# Substitutions in an antibody Fv against cyclin-dependent kinase 2-associated protein 1

The starting design was an antibody Fv lying across a helical surface of cyclin-dependent kinase 2-associated protein 1. All structures here are models, and the effect of each change on binding was computed rather than measured.

Target: MQAMSTTSNQVPQSKYAELLVIIEELGKEIRPTYAGSKSAMERLKRGIIHARGLVRECLAETERNARS

Starting design: VH: EVQLQQSGPELVKPGASVKMSCKASGYDFTEYEMHWVKQKPGQGLEWIGYILPLFVSTKYNEKFKGKATLTSDKSSSTAYMELSSLASEDSAVYYCARLYQGLVFDYWGQGTLVTVSA VL: NIMMTQSPSSLAVSAGEKVTMSCKSSQSLFDSFHRRNSLAWYQQKPGQSPKLLIYWVSTRYSGVPDRFTGSGSGTDFTLTISSVQAEDLAVYYCHQGLDDSTFGGGTKLEIK

Computed backbone of the complex, before any changes:
């Protein structure tokens, strides 16, 4: 944890690593959503859209790597 | 190829309502939030709210609750904003803008000028 | 609401000079989904819609010249133009999208 960056450009993430972070964050919203939290439900909805975008980027990155 | 084409200028009387449109093309309209931003002449940018068409979700800046109503039509890839009970302080250019990753607006419409004149 | 405060409100410089402008937020802009600070800069040239310059504090959007540099951390952020050109005449807005988008008041840049 000591090496954690505070600047966005210096986070050492692949698109796959970013997707895993978003999946983890979405998971945190599931139980509160089922418990009836409207704010958790809205965060979940927005998070699902972001995750779908990252899946598309991961597929594109995988296609580029397969050609190299 | 992403384009946001807004409806033309409106000249309206105090107390009336206006409904403007923002037609999206070049991407999947249902998968991105559409935001609306107000800019009075010579002034800065003020966020109004968004609609997320996939879930038919909206959120409003508290200042614009009761003033603005955001809707969309998925079949025409068009977002709408209706402004009610118009007054002189509502005279402004209104932009639609697509939310991109990083919570930023990567594409903006050309703006719709609303002029409220007695 | 997260308040965004920009300074200066305006400035004028000669072409080729370095320009620095400031944006301060009333609280952290950390986005847990992206694990980055959600701070962006927009350029609005006269008569035009705003255009995205920089997001995540320092990432240039596609097509933005490398003379535009964003920096900052915590609640203090800076946009720097290393060698101002005539076409940089604009108002520059900082923006946060983390909690109900808010914009700074803008910094108007004029070229002498």
């Amino acid at each position: 944890m000591q090496a954690m960056s505070t600047t966005s450009n210096q986070v050492p993430q692949s698109k796959y690593a970013e997707l895993l972070v978003i999946i983890e964050e979405l998971g945190k919203e599931i139980r509160p959503t089922y418990a009836g939290s409207k704010s958790a439900m809205e965060r979940l909805k927005r998070g699902i859209i972001h995750a779908r975008g990252l899946v598309r980027e991961c597929l594109a990155e995988t296609e580029r790597n397969a050609r190299s | 190829e992403v384009q946001l084409q807004q409806s033309g200028p409106e000249l309206v009387k105090p107390g009336a309502s206006v409904k403007m449109s923002c037609k999206a093309s070049g991407y999947d309209f249902t998968e991105y939030e559409m935001h609306w931003v107000k800019q009075k002449p010579g002034q800065g940018l003020e966020w109004i709210g968004y609609i997320l068409p996939l879930f038919v979700s909206t959120k409003y800046n508290e200042k614009f609750k009761g003033k603005a109503t955001l809707t969309s039509d998925k079949s025409s890839s068009t977002a709408y904003m209706e402004l009610s009970s118009l007054a002189s302080e509502d005279s402004a250019v209104y932009y639609c803008a697509r939310l991109y990753q990083g919570l930023v607006f990567d594409y903006w419409g050309q703006g719709t000028l609303v002029t409220v004149s007695a | 609401n997260i308040m965004m405060t920009q300074s200066p409100s305006s400035l004028a410089v000669s072409a080729g000079e370095k320009v620095t402008m400031s944006c301060k937020s009333s609280q952290s802009l950390f986005d847990s989904f992206h694990r980055r600070n959600s701070l962006a800069w927009y350029q609005q040239k006269p008569g035009q819609s705003p255009k995205l310059l920089i997001y995540w504090v320092s990432t240039r959007y596609s097509g933005v010249p490398d003379r535009f540099t964003g920096s900052g951390s915590g609640t203090d952020f800076t946009l720097t133009i290393s060698s101002v050109q005539a076409e940089d005449l604009a108002v520059y807005y900082c923006h946060q999208g983390l909690d109900d988008s808010t914009f700074g008041g803008g910094t108007k840049l004029e070229i002498k």

Numbering is sequential along each chain. Heavy-chain E31 in CDR-H1 formed salt bridges with target R52 and R56, and heavy-chain E33 with target R46. In CDR-H2, heavy-chain L52, L54 and F55 clustered around target I49. In CDR-L1, light-chain F33 lay against target I22, E25, L26 and G47, while light-chain R35 and R36 paired with target E24, E25 and E18.

## Heavy-chain Y50F, light-chain S58L

Y50F with S58L underperformed the starting design in silico. Heavy-chain Y50 had rested against target R46, whereas light-chain S58 in CDR-L2 had no consistent contact. The candidate could not be placed reliably, leaving the role of the lost tyrosine hydroxyl uncertain.

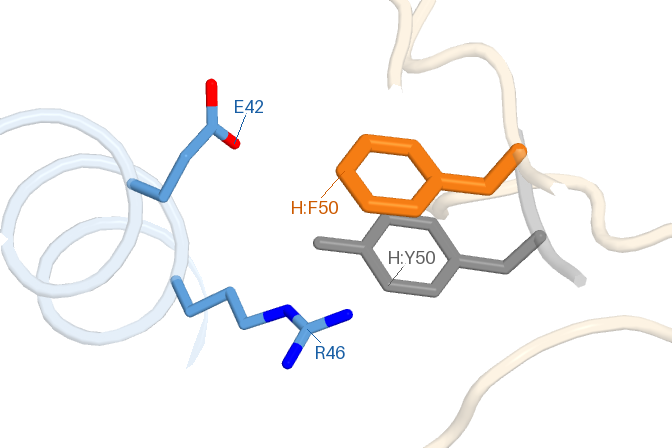
Heavy-chain Y50F near target E42 and R46, with the old side chain gray, the new one orange and target residues blue. In every panel, a dashed line is a polar contact in that particular model; only those that persist from model to model count as bonds in the text.

## Heavy-chain F55Q, light-chain W56S

The calculation disfavored F55Q plus W56S and gave no trustworthy pose. Heavy-chain F55 had covered target K45 and I49, a greasy surface that glutamine probably suits less well. Light-chain W56 had no regular target partner, but removing so large a ring could also have mattered.

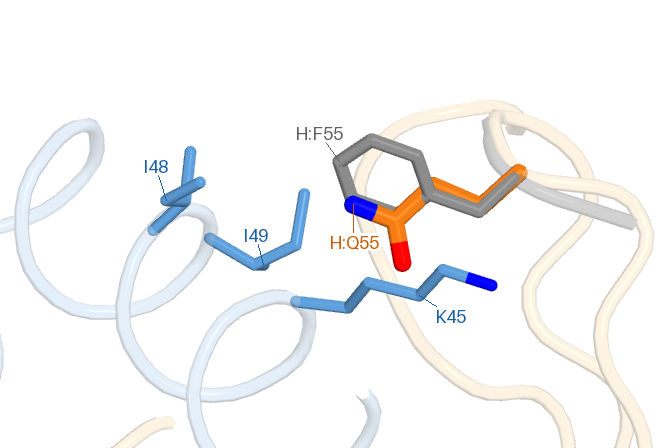
Heavy-chain F55Q, overlaid on the earlier pose, with target K45, I48 and I49.

## Light-chain S32M and V57D

With S32M and V57D, the modelled interface deteriorated. Light-chain S32 had only grazed target V21 and E25, and light-chain V57 had no persistent contact. The new placement was too uncertain to reveal a cause.

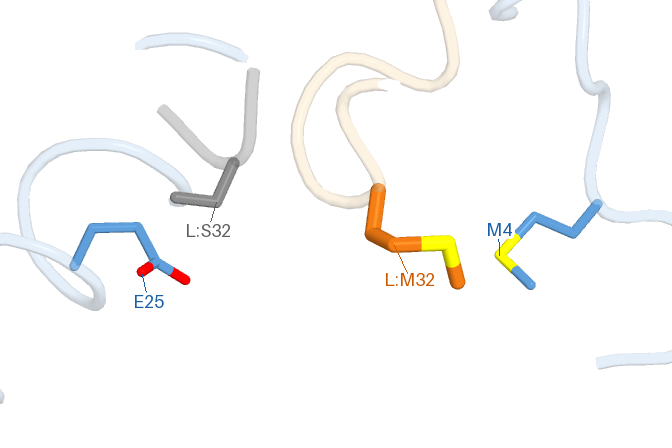
Light-chain S32M, overlaid on the earlier pose, with target M4 and E25.

## Heavy-chain E31D

E31D alone outperformed the starting design in silico by a wide margin. Aspartate kept the salt bridges to target R52 and R56 and also nestled against R52. Heavy-chain D28 gained a salt bridge to target R56, while heavy-chain T30 and L54 engaged target R52. Being one methylene shorter, the acid plausibly let the loop sit closer. This became the best design so far.

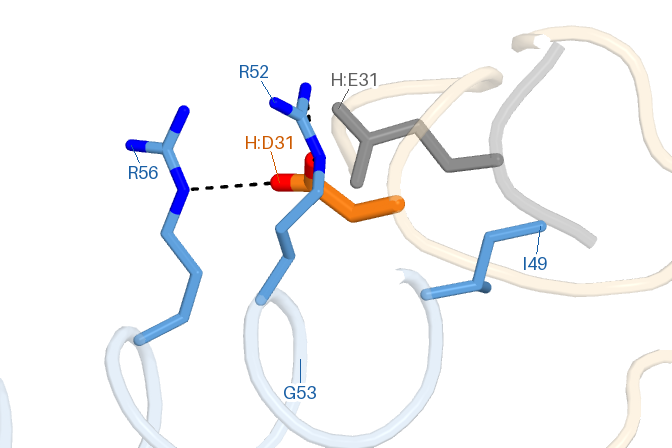
Heavy-chain E31D with target I49, R52, G53 and R56.

## Heavy-chain T30R and L52V, light-chain F33W

The combination of T30R, L52V and F33W was disfavored by the calculation. Heavy-chain R30 replaced a hydrogen bond to target R52 with positive charge near R52 and R56, a likely repulsion. Heavy-chain V52 kept target I49 but lost K45. Light-chain W33 additionally reached target E29, but neighboring light-chain H34 lost target H50.

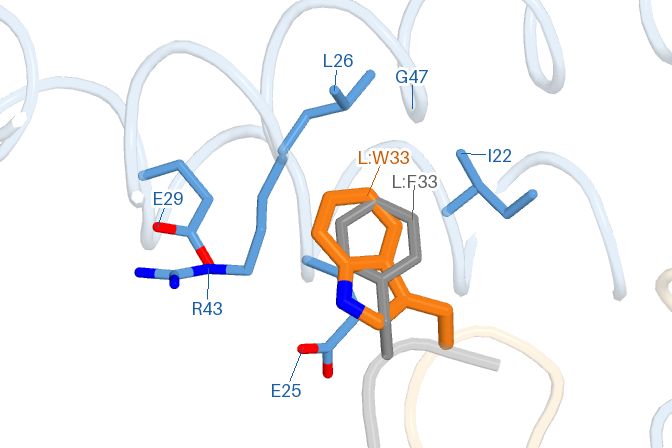
Light-chain F33W with target I22, E25, L26, E29, R43 and G47.

## Heavy-chain P53E

P53E made the modelled interface deteriorate sharply. Neither residue at this CDR-H2 position held onto the target, yet the contacts recently gained by heavy-chain D28, T30 and D31 disappeared. The glutamate may have disturbed the neighboring loops.

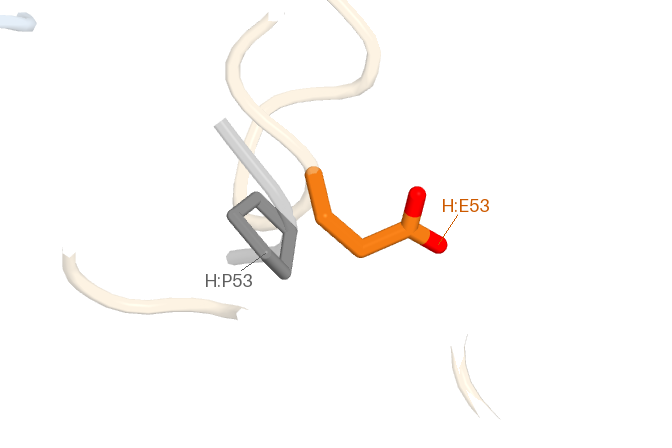
Heavy-chain P53E, with no target residue close enough to draw.

## Heavy-chain D28I and Q101Y, light-chain F33M

Together, D28I, Q101Y and F33M improved the modelled interface. Heavy-chain I28 exchanged a salt bridge for packing against target R56. In CDR-H3, Q101 had contacted target H50; tyrosine instead hydrogen-bonded to target E18 and lay against E18 and L54, suiting a mixed polar and greasy patch. Light-chain M33 retained target I22 and E25 but lost L26 and G47. Heavy-chain E33 and L99 picked up target H50 as light-chain H34 released it. No one substitution could be credited, and all three were carried forward.

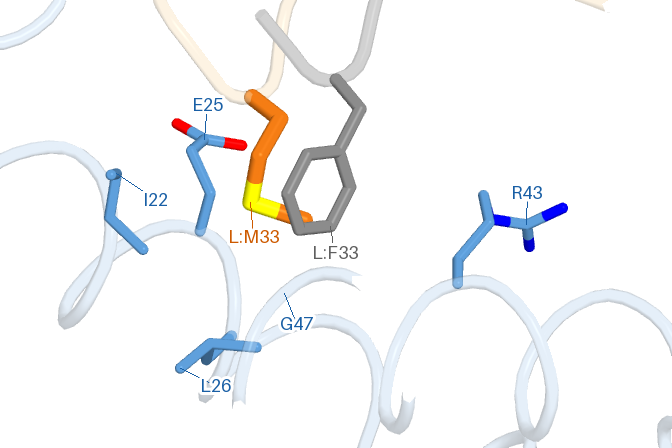
Light-chain F33M with target I22, E25, L26, R43 and G47.

## Heavy-chain L54N, Y100H and L103F

The candidate carrying L54N, Y100H and L103F underperformed badly in silico. Heavy-chain N54 hydrogen-bonded to target R52 where leucine had packed. Heavy-chain H100 kept tyrosine's hydrogen bond to target E57 but lost the one to K15, and heavy-chain F103 remained peripheral. Packing around target I49 and H50 also thinned, which may have contributed.

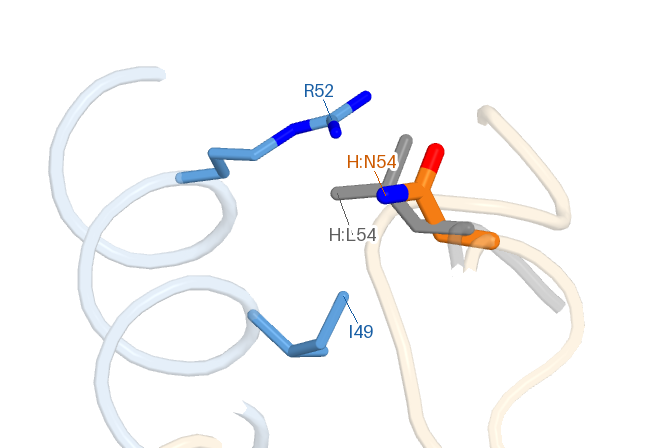
Heavy-chain L54N with target I49 and R52.

## Heavy-chain Y100R, light-chain S32N and R35S

Y100R, S32N and R35S left the modelled interface about as good as before and were not adopted. Heavy-chain R100 gave up hydrogen bonds to target K15 and E57, and light-chain N32 stayed marginal. Light-chain S35 lost the salt bridges to target E24 and E25 but removed a positive charge near K28. That relief might have offset some losses, though the contacts did not fully explain the tie.

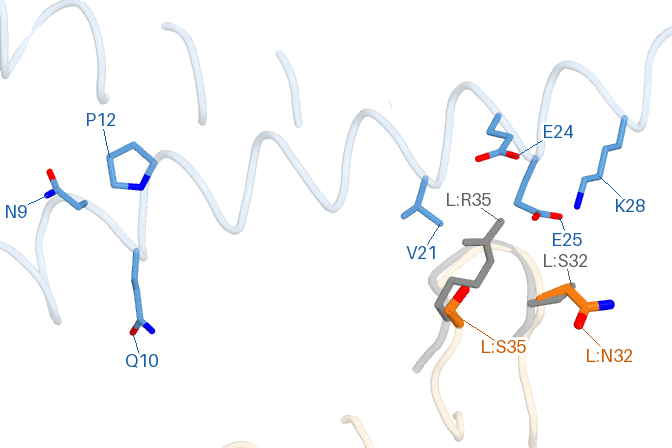
Light-chain R35S and S32N with target residues including V21, E24, E25 and K28.

## Heavy-chain Y32V and Y101F, light-chain R35Q

Y32V, Y101F and R35Q underperformed the best design so far in silico. Heavy-chain V32 no longer covered target G53. Heavy-chain F101 added target I22 but, lacking a hydroxyl, lost the hydrogen bond to E18. Light-chain Q35 shed the same salt bridges as the tolerated serine variant, so the heavy-chain substitutions seemed likelier causes.

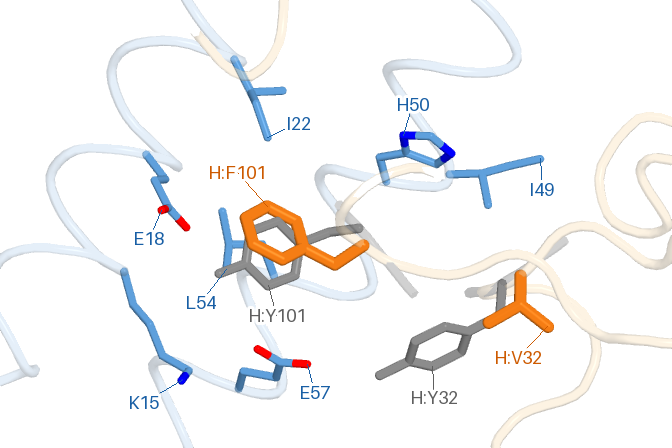
Heavy-chain Y101F and Y32V with target residues including E18, I22, I49 and L54.

## Heavy-chain D31G and L54F

The modelled interface deteriorated with D31G and L54F. Heavy-chain G31 offered a backbone hydrogen bond to target R56 in place of aspartate's salt bridges and packing. Heavy-chain F54 kept target R52 but lost I49. Either loss could have been responsible.

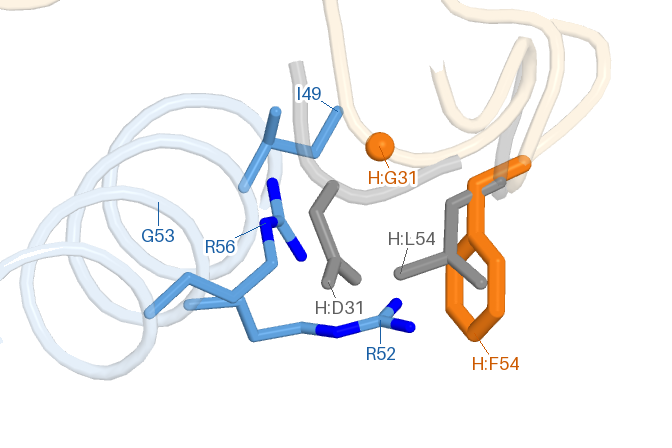
Heavy-chain D31G and L54F with target I49, R52, G53 and R56.

## Heavy-chain P53A, light-chain L98V

P53A with L98V was favored by the calculation and became the best design so far. Neither heavy-chain position 53 nor light-chain position 98, in CDR-L3, contacted the target consistently before or after. However, light-chain M33 gained target L26 and R43, and light-chain H34 recovered its hydrogen bond to target H50. The smaller side chains may have helped the loops settle.

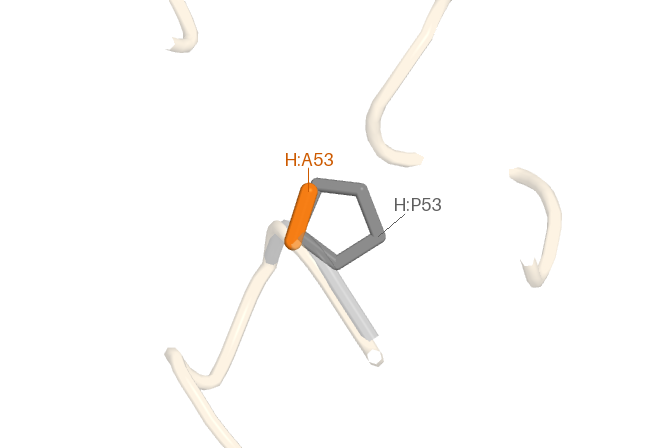
Heavy-chain P53A, with no target residue near enough to show.

## Heavy-chain D31L, F55V and K59Y

The calculation strongly disfavored D31L, F55V and K59Y, finding no dependable pose. These removed the heavy-chain acid facing target R52 and R56, the ring covering target K45, I48 and I49, and a lysine skimming target E42. Disrupting two contact patches at once was a plausible cause.

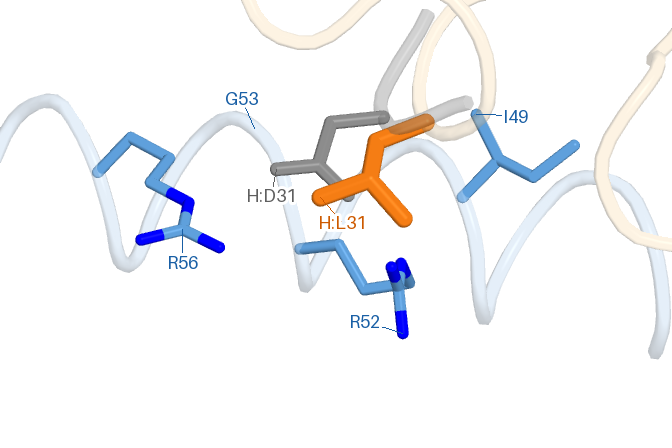
Heavy-chain D31L, overlaid on the earlier pose, with target I49, R52, G53 and R56.

## Heavy-chain F55L

On its own, F55L underperformed in silico. Leucine still met target K45 and I49 but missed I48, and heavy-chain Y50 lost its hydrogen bond to target E42. Hydrophobicity alone was apparently insufficient without phenylalanine's reach.

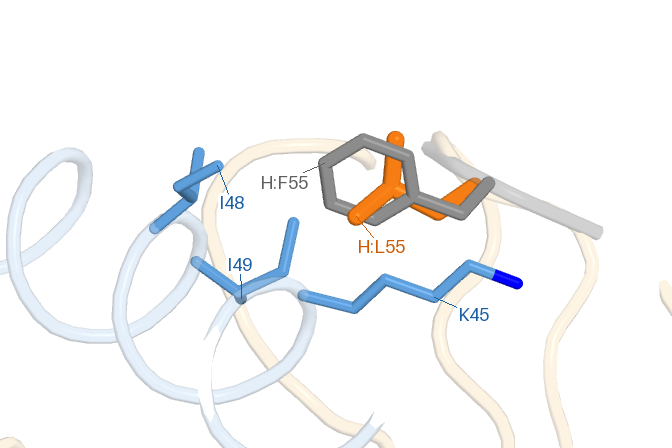
Heavy-chain F55L with target K45, I48 and I49.

## Heavy-chain D31Q and L99I, light-chain M33W

After D31Q, L99I and M33W, the modelled interface deteriorated severely, and the pose was unresolved. Heavy-chain D31 had paired with target R52 and R56, heavy-chain L99 had touched target H50, and light-chain M33 had fitted among target I22, E25, L26 and R43. Extra length at 31, branching at 99 or bulk at 33 might each have interfered.

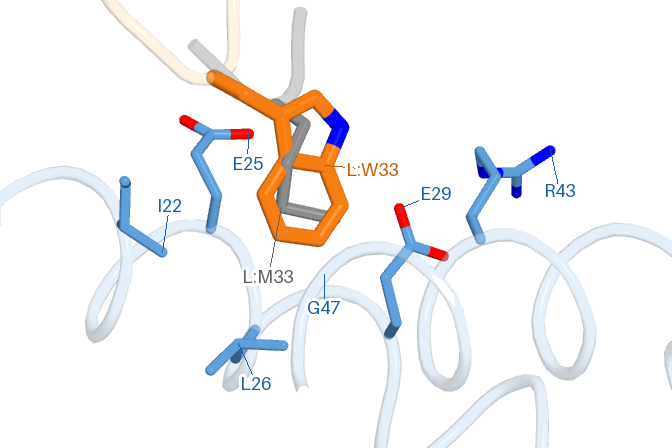
Light-chain M33W with target I22, E25, L26, E29, R43 and G47.

## Heavy-chain T30R and Y100E

T30R paired with Y100E was heavily disfavored by the calculation. Heavy-chain R30 put positive charge beside target R52, which threonine had merely brushed. Heavy-chain E100 replaced hydrogen bonds to target K15 and E57 with negative charge beside E57. Repulsion at both sites was the likely explanation.

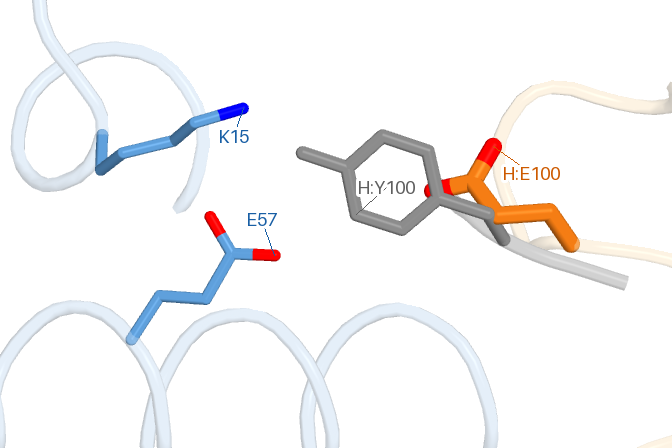
Heavy-chain Y100E with target K15 and E57.

## Heavy-chain I28T, Y32H and Y101H

I28T, Y32H and Y101H roughly matched the best design so far in silico, without replacing it. Heavy-chain T28 added a hydrogen bond to target R56, while heavy-chain H32 loosened the contact with target G53. Heavy-chain H101 kept target L54, added H50 and moved its hydrogen bond from E18 to E57. Gains and losses seemed to balance.

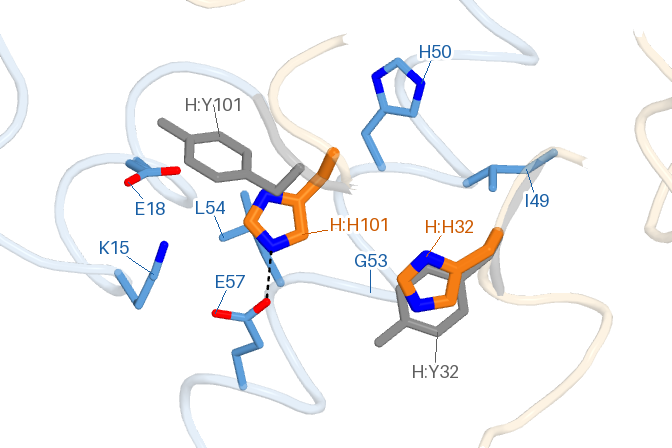
Heavy-chain Y101H and Y32H with target residues including E18, H50, G53, L54 and E57.

## Heavy-chain D31N, light-chain R36L

The modelled interface held steady with D31N and R36L, which were not retained. Heavy-chain N31 lost the salt bridges but still lay against target R52 and hydrogen-bonded to it. Light-chain L36 traded a salt bridge to target E18 for packing against Q10, V11 and P12. Shape may matter more than charge at heavy-chain 31, unless the leucine compensated.

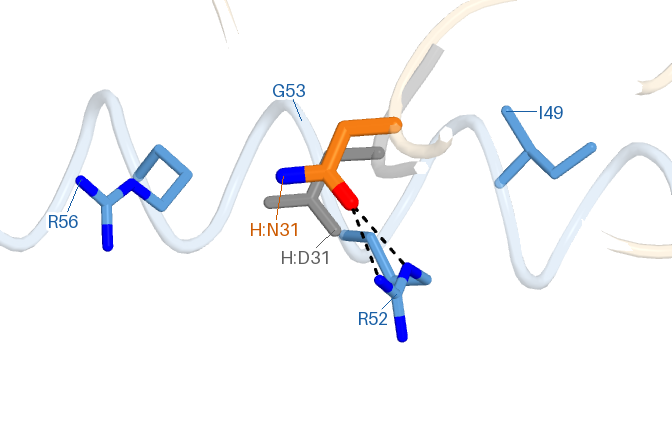
Heavy-chain D31N with target I49, R52, G53 and R56.

## The resulting design

The best design overall carried heavy-chain D28I, E31D, P53A and Q101Y with light-chain F33M and L98V. It far outperformed the start in silico, with a confidently modelled interface.

Final design: VH: EVQLQQSGPELVKPGASVKMSCKASGYIFTDYEMHWVKQKPGQGLEWIGYILALFVSTKYNEKFKGKATLTSDKSSSTAYMELSSLASEDSAVYYCARLYYGLVFDYWGQGTLVTVSA VL: NIMMTQSPSSLAVSAGEKVTMSCKSSQSLFDSMHRRNSLAWYQQKPGQSPKLLIYWVSTRYSGVPDRFTGSGSGTDFTLTISSVQAEDLAVYYCHQGVDDSTFGGGTKLEIK

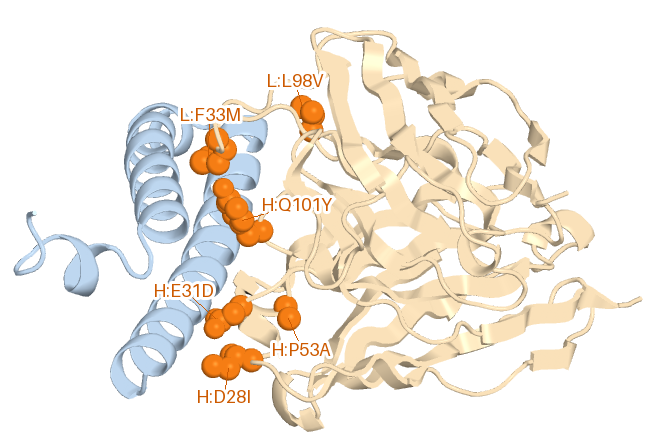
The final complex, target pale blue and binder pale orange, with side chains that differ from the start as orange spheres.

## What this target wants

The clearest predicted preferences were for a short polar side chain, ideally aspartate, at heavy-chain 31 facing target R52 and R56, and phenylalanine at heavy-chain 55 over target K45, I48 and I49. The favored models also kept heavy-chain L52 and L54 around target I49, and heavy-chain E33 and Y50 against target R46.

With less certainty, since the substitutions came in groups, the predictions favored a hydrogen-bonding ring at heavy-chain 101 beside target L54, flexible methionine at light-chain 33 beside target I22 and L26, and small, uncharged residues at heavy-chain 53 and light-chain 98. Light-chain R35 and R36 each appeared replaceable in some combinations.

The calculation argued against glutamate at heavy-chain 53. It also disfavored every candidate with arginine at heavy-chain 30, glutamate at heavy-chain 100 or tryptophan at light-chain 33, suggesting that like charges near target R52 and E57, and extra bulk near target I22, are best avoided.